Biochemist: The target is the ribonuclease VapC from Luteitalea: MTTPVHLDTSFLVRSVCPENVEAASLLEWLEQGRPVMISAMVWAEFLCGPLTDGQRTLAMQVVGEPVAVGGREAELAARLYNTSGRRRGSLADCLIAAAAIEGGAPLATADNSFARFADAGLLLA

The starting binder is a nanobody: QVQLVETGGGLVQAGGSLRLSCAASGNTSNFIAMGWFRQAPGKQRELVAAIWIVGMEIYADSVKGRFTISRDNTKGSVYLQMNSLKPEDTAVYYCAAIERGPGRVVKSYWGRGTQVTVSS

Computed backbone of the complex, before any changes:
Amino acid sequence: MTTPVHLDTSFLVRSVCPENVEAASLLEWLEQGRPVMISAMVWAEFLCGPLTDGQRTLAMQVVGEPVAVGGREAELAARLYNTSGRRRGSLADCLIAAAAIEGGAPLATADNSFARFADAGLLLA
Amino acid sequence: QVQLVETGGGLVQAGGSLRLSCAASGNTSNFIAMGWFRQAPGKQRELVAAIWIVGMEIYADSVKGRFTISRDNTKGSVYLQMNSLKPEDTAVYYCAAIERGPGRVVKSYWGRGTQVTVSS
């Protein structure tokens, strides 16, 4: 069975641009049958960016239905926030990390700051 | 019942060109990407080039500027123009297609491969 991978917003943005290594990684995971997932937080952040219609359509086809952020994810995200310095503006990252942890999947990211959640159980792809 | 058939492989001298074609049969309406992978003896299969249905093209760094992928949207066919071939390009080239299934299901289809041999 192929283990899924969650994407954060930085990875998804880079993956819809063909010059970035993330674009090739994404295609290879899909070719291998590895499910590619995002939380609803990632989807919202992605859609707030400047996108062409083609990039938006590509992302929709690749990731399918975003994973909902429910009570379990919210509680874990609060714990991540409270134990990682309560950094202003970091709640979104905490929610993204929580979704990956609760989903039992590593997180693929171009943002090195997610490494700070490793002790809490976040695996990086 | 999707089948992919590669044609256009062969023996060519370094610096030469080949054009690979991949014909798809069966229901191709749910394809989201088509592309080419290659495998040399003793190496892992690697991406060469792919084209998403929305038109975005992806190339491996080793082939950028030399290879061009294109797609015939009406036939579900994909092509690989290979120019300035090097002995390092020698491999079996496989056509692949990626299909979006229900939910988050993604399925891939593969051809049997076509041999490309580049002599020095």

Where do they meet?

Structural biologist: On a largely helical patch, where target Leu27, Leu30, Leu58 and Val62 form a hydrophobic surface bordered by Pro18, Glu31 and Gln61. All three binder CDRs and some framework residues contribute. Numbering is sequential along each chain, not by an antibody scheme. Every structure and binding effect here is computed, not measured.

Biochemist: With the starting nanobody as our template, does Ile98→Leu/Ser108→Leu hurt binding?

Structural biologist: Yes, it badly hurts predicted binding. In the template's CDR3, Ile98 rests against target Leu30, and Ser108 hydrogen-bonds to the backbone of target Glu31. The mutant cannot be placed reliably. Losing serine's hydroxyl may matter, but either substitution could be responsible.

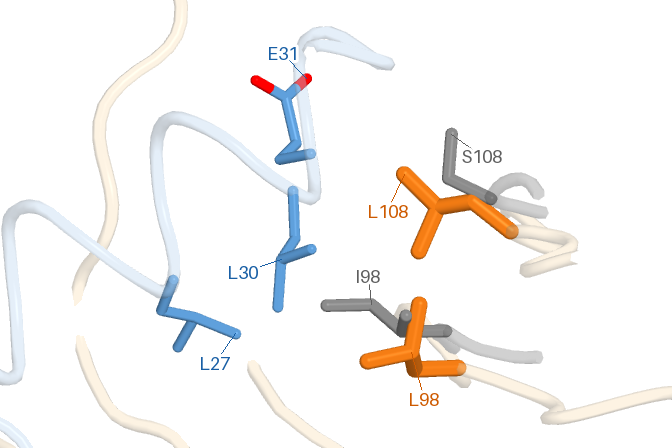
Ile98→Leu/Ser108→Leu, with old side chains in gray, new ones in orange, and target Leu27, Leu30 and Glu31 in blue. In every panel, a dashed line is a polar contact in that particular model; a bond that most other predictions lack is treated as absent in the text.

Biochemist: Does Trp52→Tyr make it a weaker binder?

Structural biologist: No, a stronger one in the prediction, and this becomes the template. The CDR2 tryptophan touches target Leu27, Leu30, Leu58 and Val62. Tyrosine keeps all but Leu30, while binder Arg104 gains packing against target Glu65. The smaller ring may let the nanobody settle more comfortably.

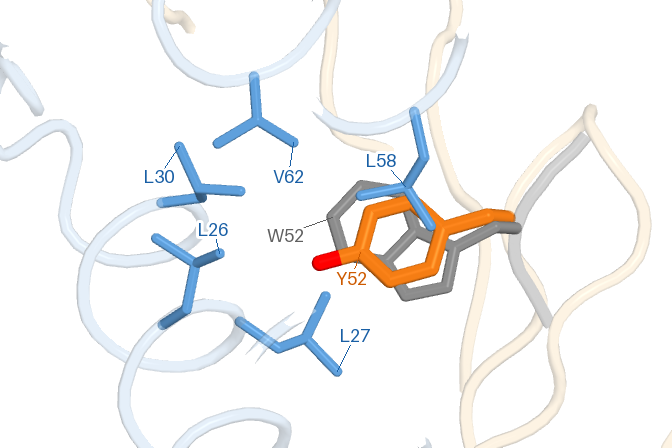
Trp52→Tyr beside target Leu27, Leu30, Leu58 and Val62.

Biochemist: Is the Met56→Ile/Ile98→Gln mutant going to bind worse?

Structural biologist: Yes, far worse as modelled, with no dependable placement. Binder Met56 reaches target Val16, Cys17, Pro18 and Leu58, while Ile98 meets target Leu27, Leu30 and Glu31. Branching at the former and polarity at the latter could each disturb that packing.

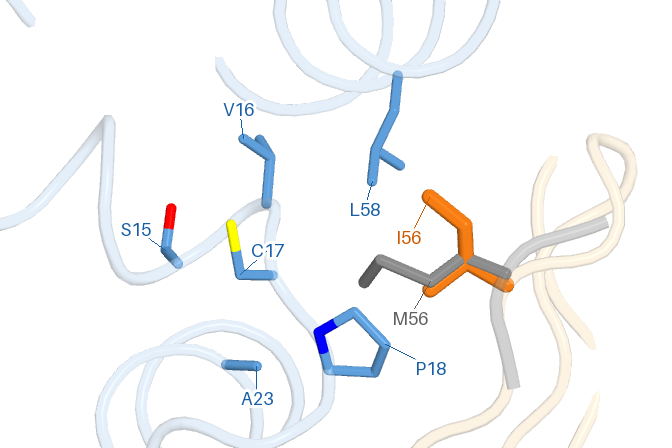
Met56→Ile beside target Val16, Cys17, Pro18 and Leu58.

Biochemist: True or false: Val54→Gly/Ile58→Leu and the template bind about equally.

Structural biologist: True, as predicted, so the template stays. Glycine gives up valine's contact with target Thr57 and Leu58. The binder's new leucine keeps target Ala23 and Leu27 and trades Ala24 for Pro18. Binder Arg104 also loses its packing against target Glu65. The substitutions may be harmless individually, or may cancel.

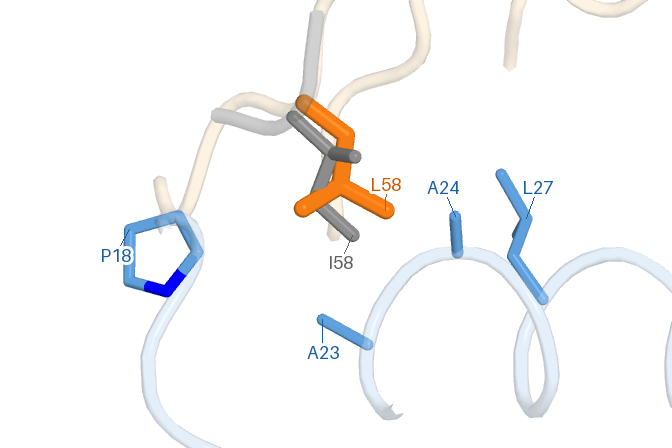
Ile58→Leu beside target Pro18, Ala23, Ala24 and Leu27.

Biochemist: What's the verdict on Met56→Val?

Structural biologist: Unfavourable, with much weaker predicted binding. Valine retains target Pro18 but loses Val16, Cys17 and Leu58, and a new contact between binder Ile58 and target Pro18 doesn't compensate. This CDR2 position seems to need methionine's long, flexible reach; being hydrophobic isn't enough.

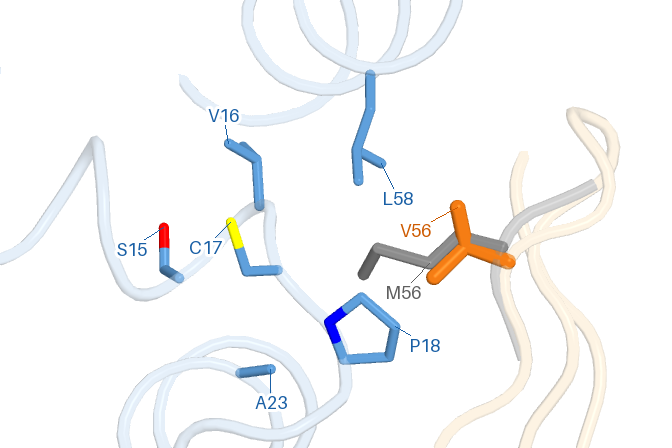
Met56→Val beside target Val16, Cys17, Pro18 and Leu58.

Biochemist: Is Ile32→Ser/Ile58→Phe beneficial, detrimental or neutral?

Structural biologist: Strongly detrimental in the prediction, which finds no convincing arrangement. Ile32, in CDR1, covers target Gln61 and Val62, and binder Ile58 lies against target Ala23, Ala24 and Leu27. Serine may leave a gap, or phenylalanine may crowd the helix.

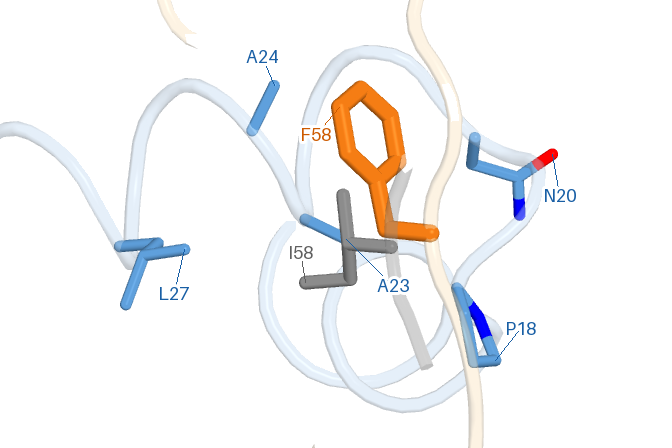
Ile58→Phe beside target Pro18, Ala23, Ala24 and Leu27.

Biochemist: Does Ala50→Pro/Tyr52→Asn hurt binding?

Structural biologist: Yes, computed binding falls sharply, and the mutant's position is uncertain. Both template residues touch target Leu27, with Tyr52 also reaching target Leu58 and Val62. Proline could distort the strand leading into CDR2, and asparagine offers little to a hydrophobic surface.

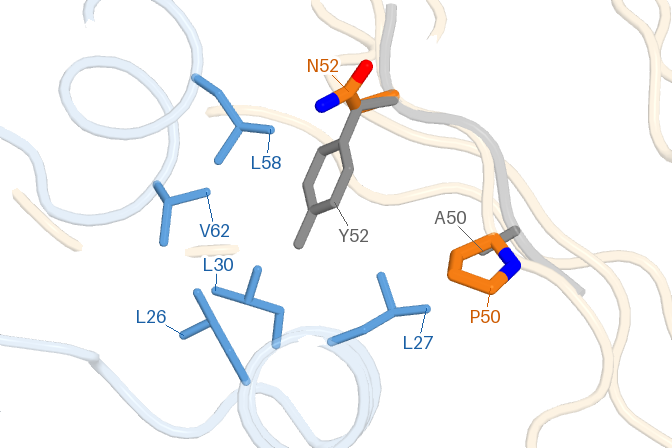
Ala50→Pro/Tyr52→Asn overlaid on the template's pose, beside target Leu27, Leu30, Leu58 and Val62.

Biochemist: Does Ile98→Arg/Arg100→Asp make it a weaker binder?

Structural biologist: Yes, far weaker as predicted, without a trustworthy complex. Arginine puts a charge where Ile98 meets target Leu27 and Leu30, albeit near Glu31. Aspartate's side chain cannot donate hydrogen bonds as Arg100 can to the backbone of target Gln61 and Val62. Either could be costly.

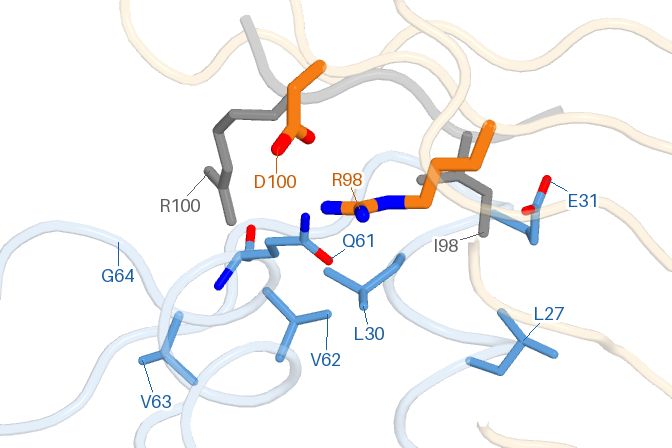
Ile98→Arg/Arg100→Asp beside target Leu27, Leu30, Glu31, Gln61 and Val62.

Biochemist: Will Ala50→Leu/Arg104→Phe bind worse?

Structural biologist: Yes, it's expected to. Leu50 still touches target Leu27, and Phe104 keeps target Met37 but loses the packing and backbone hydrogen bond at Glu65. Binder Val54, Ile58 and Ile98 also let go of target Leu58, Ala24 and Leu27, respectively. Perhaps added bulk nudges the surfaces apart.

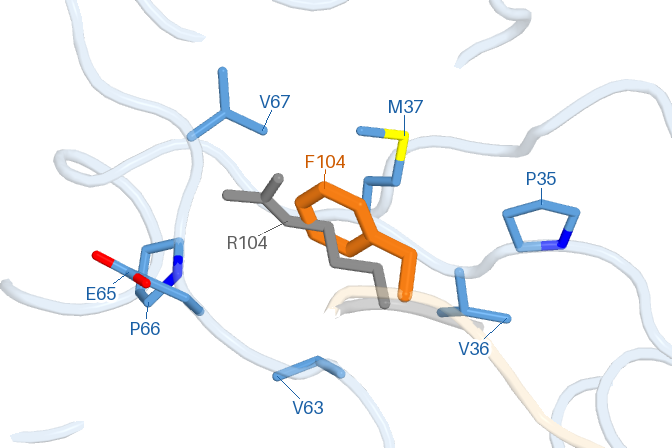
Arg104→Phe beside target Pro35, Met37 and Glu65.

Biochemist: True or false: Ile32→Asn/Ala33→Trp binds about as well as the template.

Structural biologist: False; it's predicted to bind far worse, with no clear docking position. In CDR1, asparagine replaces a hydrophobic contact with target Gln61 and Val62. Binder Ala33 only grazes target Leu27, but that needn't mean there is room for tryptophan.

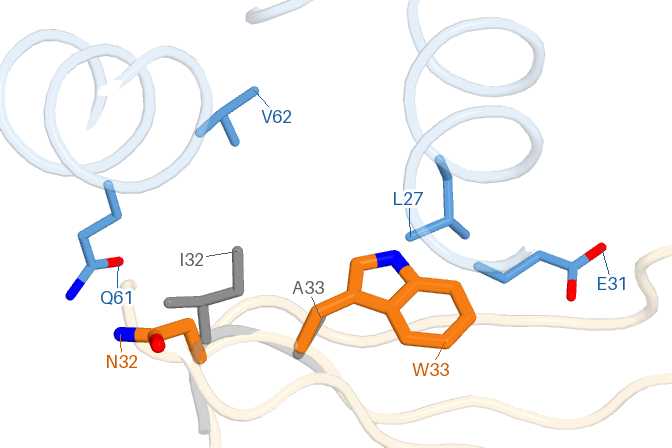
Ile32→Asn/Ala33→Trp overlaid on the template's pose, beside target Leu27, Glu31, Gln61 and Val62.

Biochemist: What's the verdict on Ile98→Arg/Arg104→Val?

Structural biologist: Very unfavourable for modelled binding, and no reliable complex emerges. The binder loses the isoleucine against target Leu27, Leu30 and Glu31, and the arginine against target Met37 and Glu65. I suspect position 98, since leucine, glutamine and arginine there all accompany large losses, though always with another substitution.

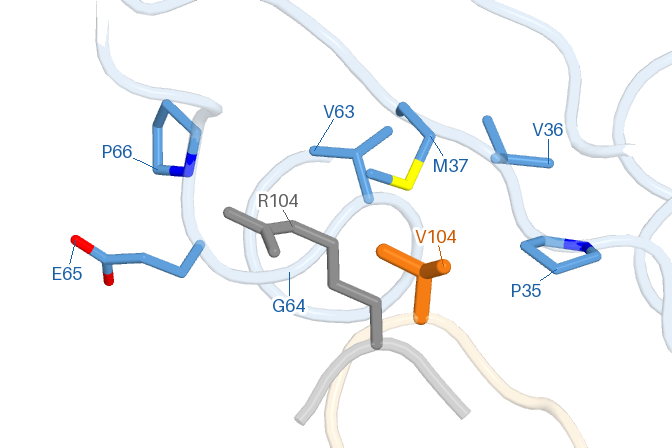
Arg104→Val beside target Pro35, Met37 and Glu65.

Biochemist: Choose a label for Ile58→Leu/Arg104→Asn: beneficial, detrimental or neutral.

Structural biologist: Beneficial, by prediction, and both enter the template. Binder Leu58 again exchanges target Ala24 for Pro18. Asn104 sheds the packing against target Glu65 but keeps the hydrogen bond to its backbone and the Met37 contact. Arginine's length and charge look dispensable, although neither substitution can take sole credit.

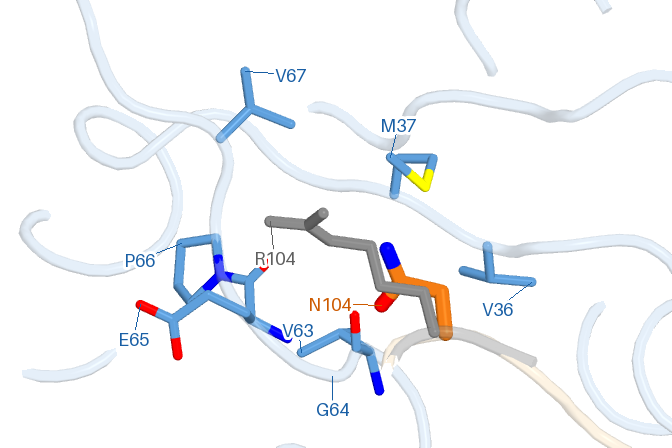
Arg104→Asn beside target Met37, Gly64 and Glu65.

Biochemist: Does Asn104→Val hurt binding?

Structural biologist: No, predicted binding is essentially unchanged, and asparagine stays. Valine loses the hydrogen bond to target Glu65 but touches Pro35 as well as Met37, while binder Ile32 picks up target Val62. Extra packing may offset the lost bond.

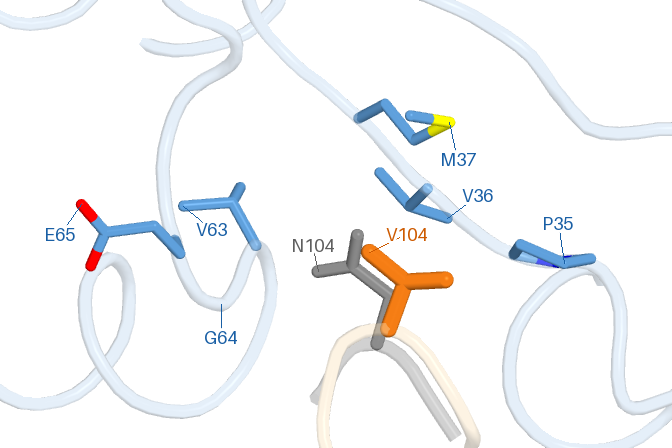
Asn104→Val beside target Pro35, Met37 and Glu65.

Biochemist: Does Ala50→Leu/Leu58→Gln make it a weaker binder?

Structural biologist: Yes, much weaker as computed, with no settled orientation. Binder Ala50 and Leu58 share target Leu27, and the leucine also covers target Pro18 and Ala23. Extra bulk beside a newly polar side chain probably suits this patch poorly. Both mutants carrying Leu50 lose ground, but neither isolates it.

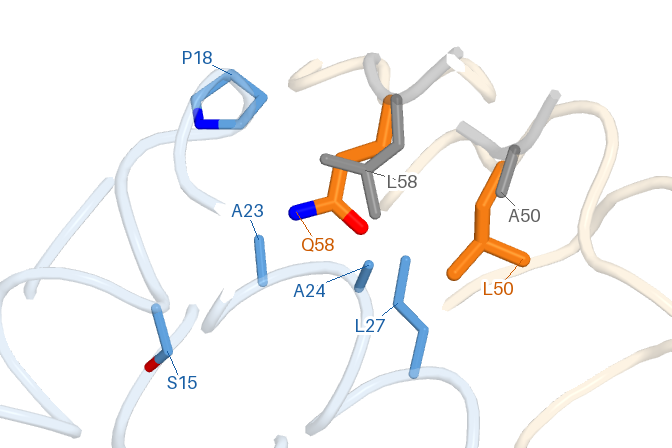
Ala50→Leu/Leu58→Gln beside target Pro18, Ala23 and Leu27.

Biochemist: Is Ile53→Ala/Val106→Thr going to bind worse?

Structural biologist: No, better in the model, and both join the template. Binder position 53 makes no consistent contact either way. Thr106, shaped much like valine, stays against target Leu30 and adds a hydrogen bond to its backbone, a plausible but unproven source of the gain. Binder Tyr52 reaches that leucine too. Meanwhile, binder Arg45 loses its salt bridge to target Glu31, and Arg100 its bond to target Val62.

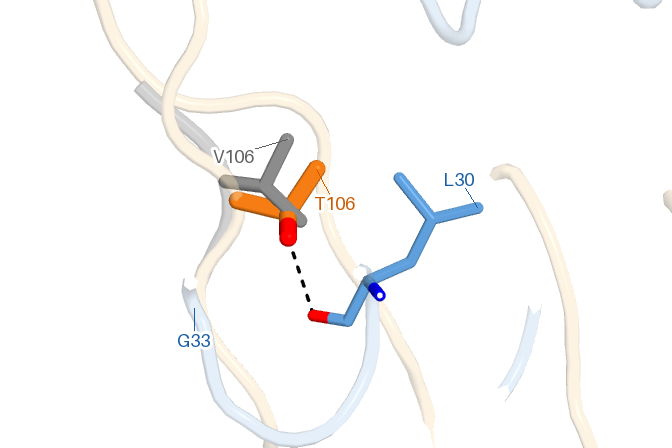
Val106→Thr beside target Leu30 and Gly33.

Biochemist: True or false: Glu57→Thr and the template bind about equally.

Structural biologist: True, according to the prediction, so glutamate stays. Either side chain merely brushes target Pro18, which suggests that the charge at this CDR2 position matters little.

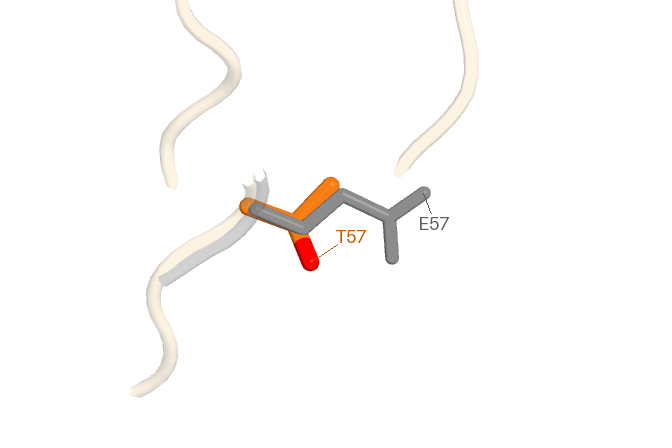
Glu57→Thr, with no target residue near enough to be drawn.

Biochemist: What's the verdict on Ser108→Phe?

Structural biologist: Unfavourable, with far weaker computed binding. Phenylalanine touches target Leu30 and Glu31 but forfeits serine's hydrogen bond to the Glu31 backbone. Binder Ala50 loses target Leu27, and binder Tyr52 and Ile98 lose target Leu30. The Arg45 salt bridge returns and Asn104 meets target Gly64, yet the ring seems to pry open more valuable central packing.

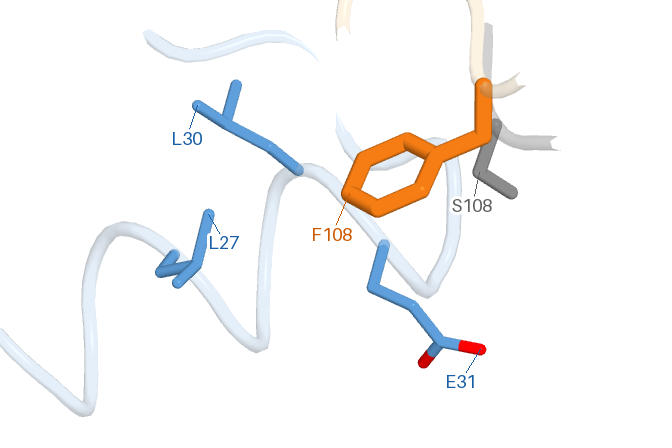
Ser108→Phe beside target Leu27, Leu30 and Glu31.

Biochemist: Is Arg100→Leu/Ser108→Thr beneficial, detrimental or neutral?

Structural biologist: Beneficial for predicted binding, and both are kept. Leu100 lies against target Gln61 without arginine's backbone hydrogen bond. Binder Asn104 now bonds there instead, touching target Gly64 and leaving Met37, while binder Ile32 loses target Gln61. Thr108 adds a methyl group and preserves the bond and packing at target Glu31. The contacts don't show which substitution helps.

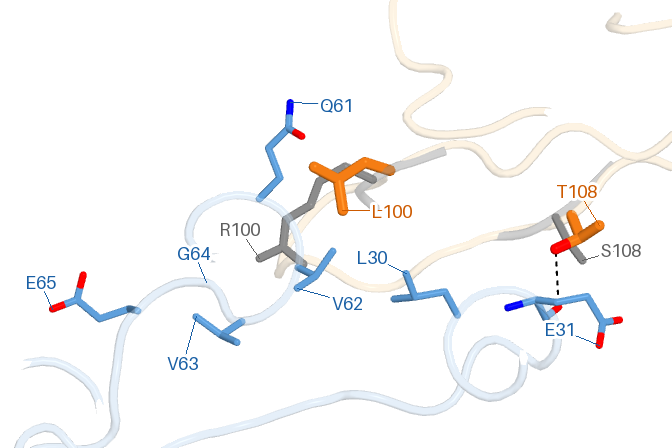
Arg100→Leu/Ser108→Thr beside target Leu30, Glu31, Gln61 and Gly64.

Biochemist: Which design is best overall?

Structural biologist: That mutant, carrying Trp52→Tyr/Ile53→Ala/Ile58→Leu/Arg100→Leu/Arg104→Asn/Val106→Thr/Ser108→Thr. It is predicted to bind far better than the start, with a confidently modelled interface. Its sequence is: QVQLVETGGGLVQAGGSLRLSCAASGNTSNFIAMGWFRQAPGKQRELVAAIYAVGMELYADSVKGRFTISRDNTKGSVYLQMNSLKPEDTAVYYCAAIELGPGNVTKTYWGRGTQVTVSS

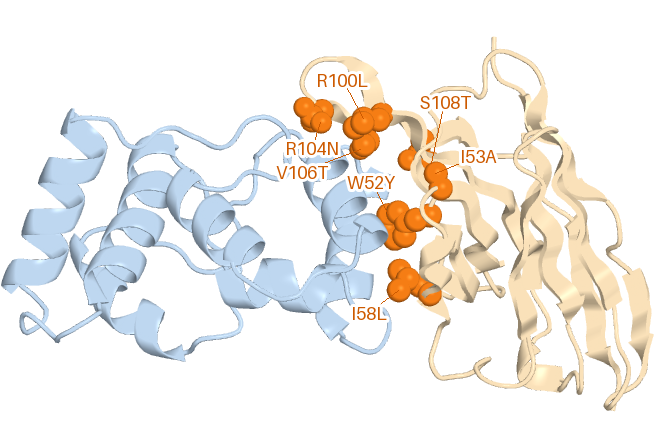
The final complex, with the target pale blue, the binder pale orange and side chains that differ from the start as orange spheres.

Biochemist: What does this target want from a binder?

Structural biologist: The predictions favour closely fitted hydrophobic cover over target Leu27, Leu30 and Leu58 and around Pro18. On the binder, that means tyrosine at 52, methionine's reach at 56 and, on evidence from paired substitutions only, small alanine at 50, leucine or isoleucine at 58 and isoleucine at 98. Framework Leu47 adds to the cover on target Leu27, while framework Phe37 and Trp110 meet target Glu31.

They also favour compact polar CDR3 residues that hydrogen-bond to the target's backbone: Thr106 to Leu30, Thr108 to Glu31 and Asn104 to Gln61. Binder positions 57 and 104 allow some variation, and leucine serves at 100. They disfavour a short branched residue at 56 and a bulky ring at 108. Less certainly, they argue against bulk at 33, 50 or 58, and against small polar, amide or charged replacements for the packing residues at 32, 52, 58 and 98.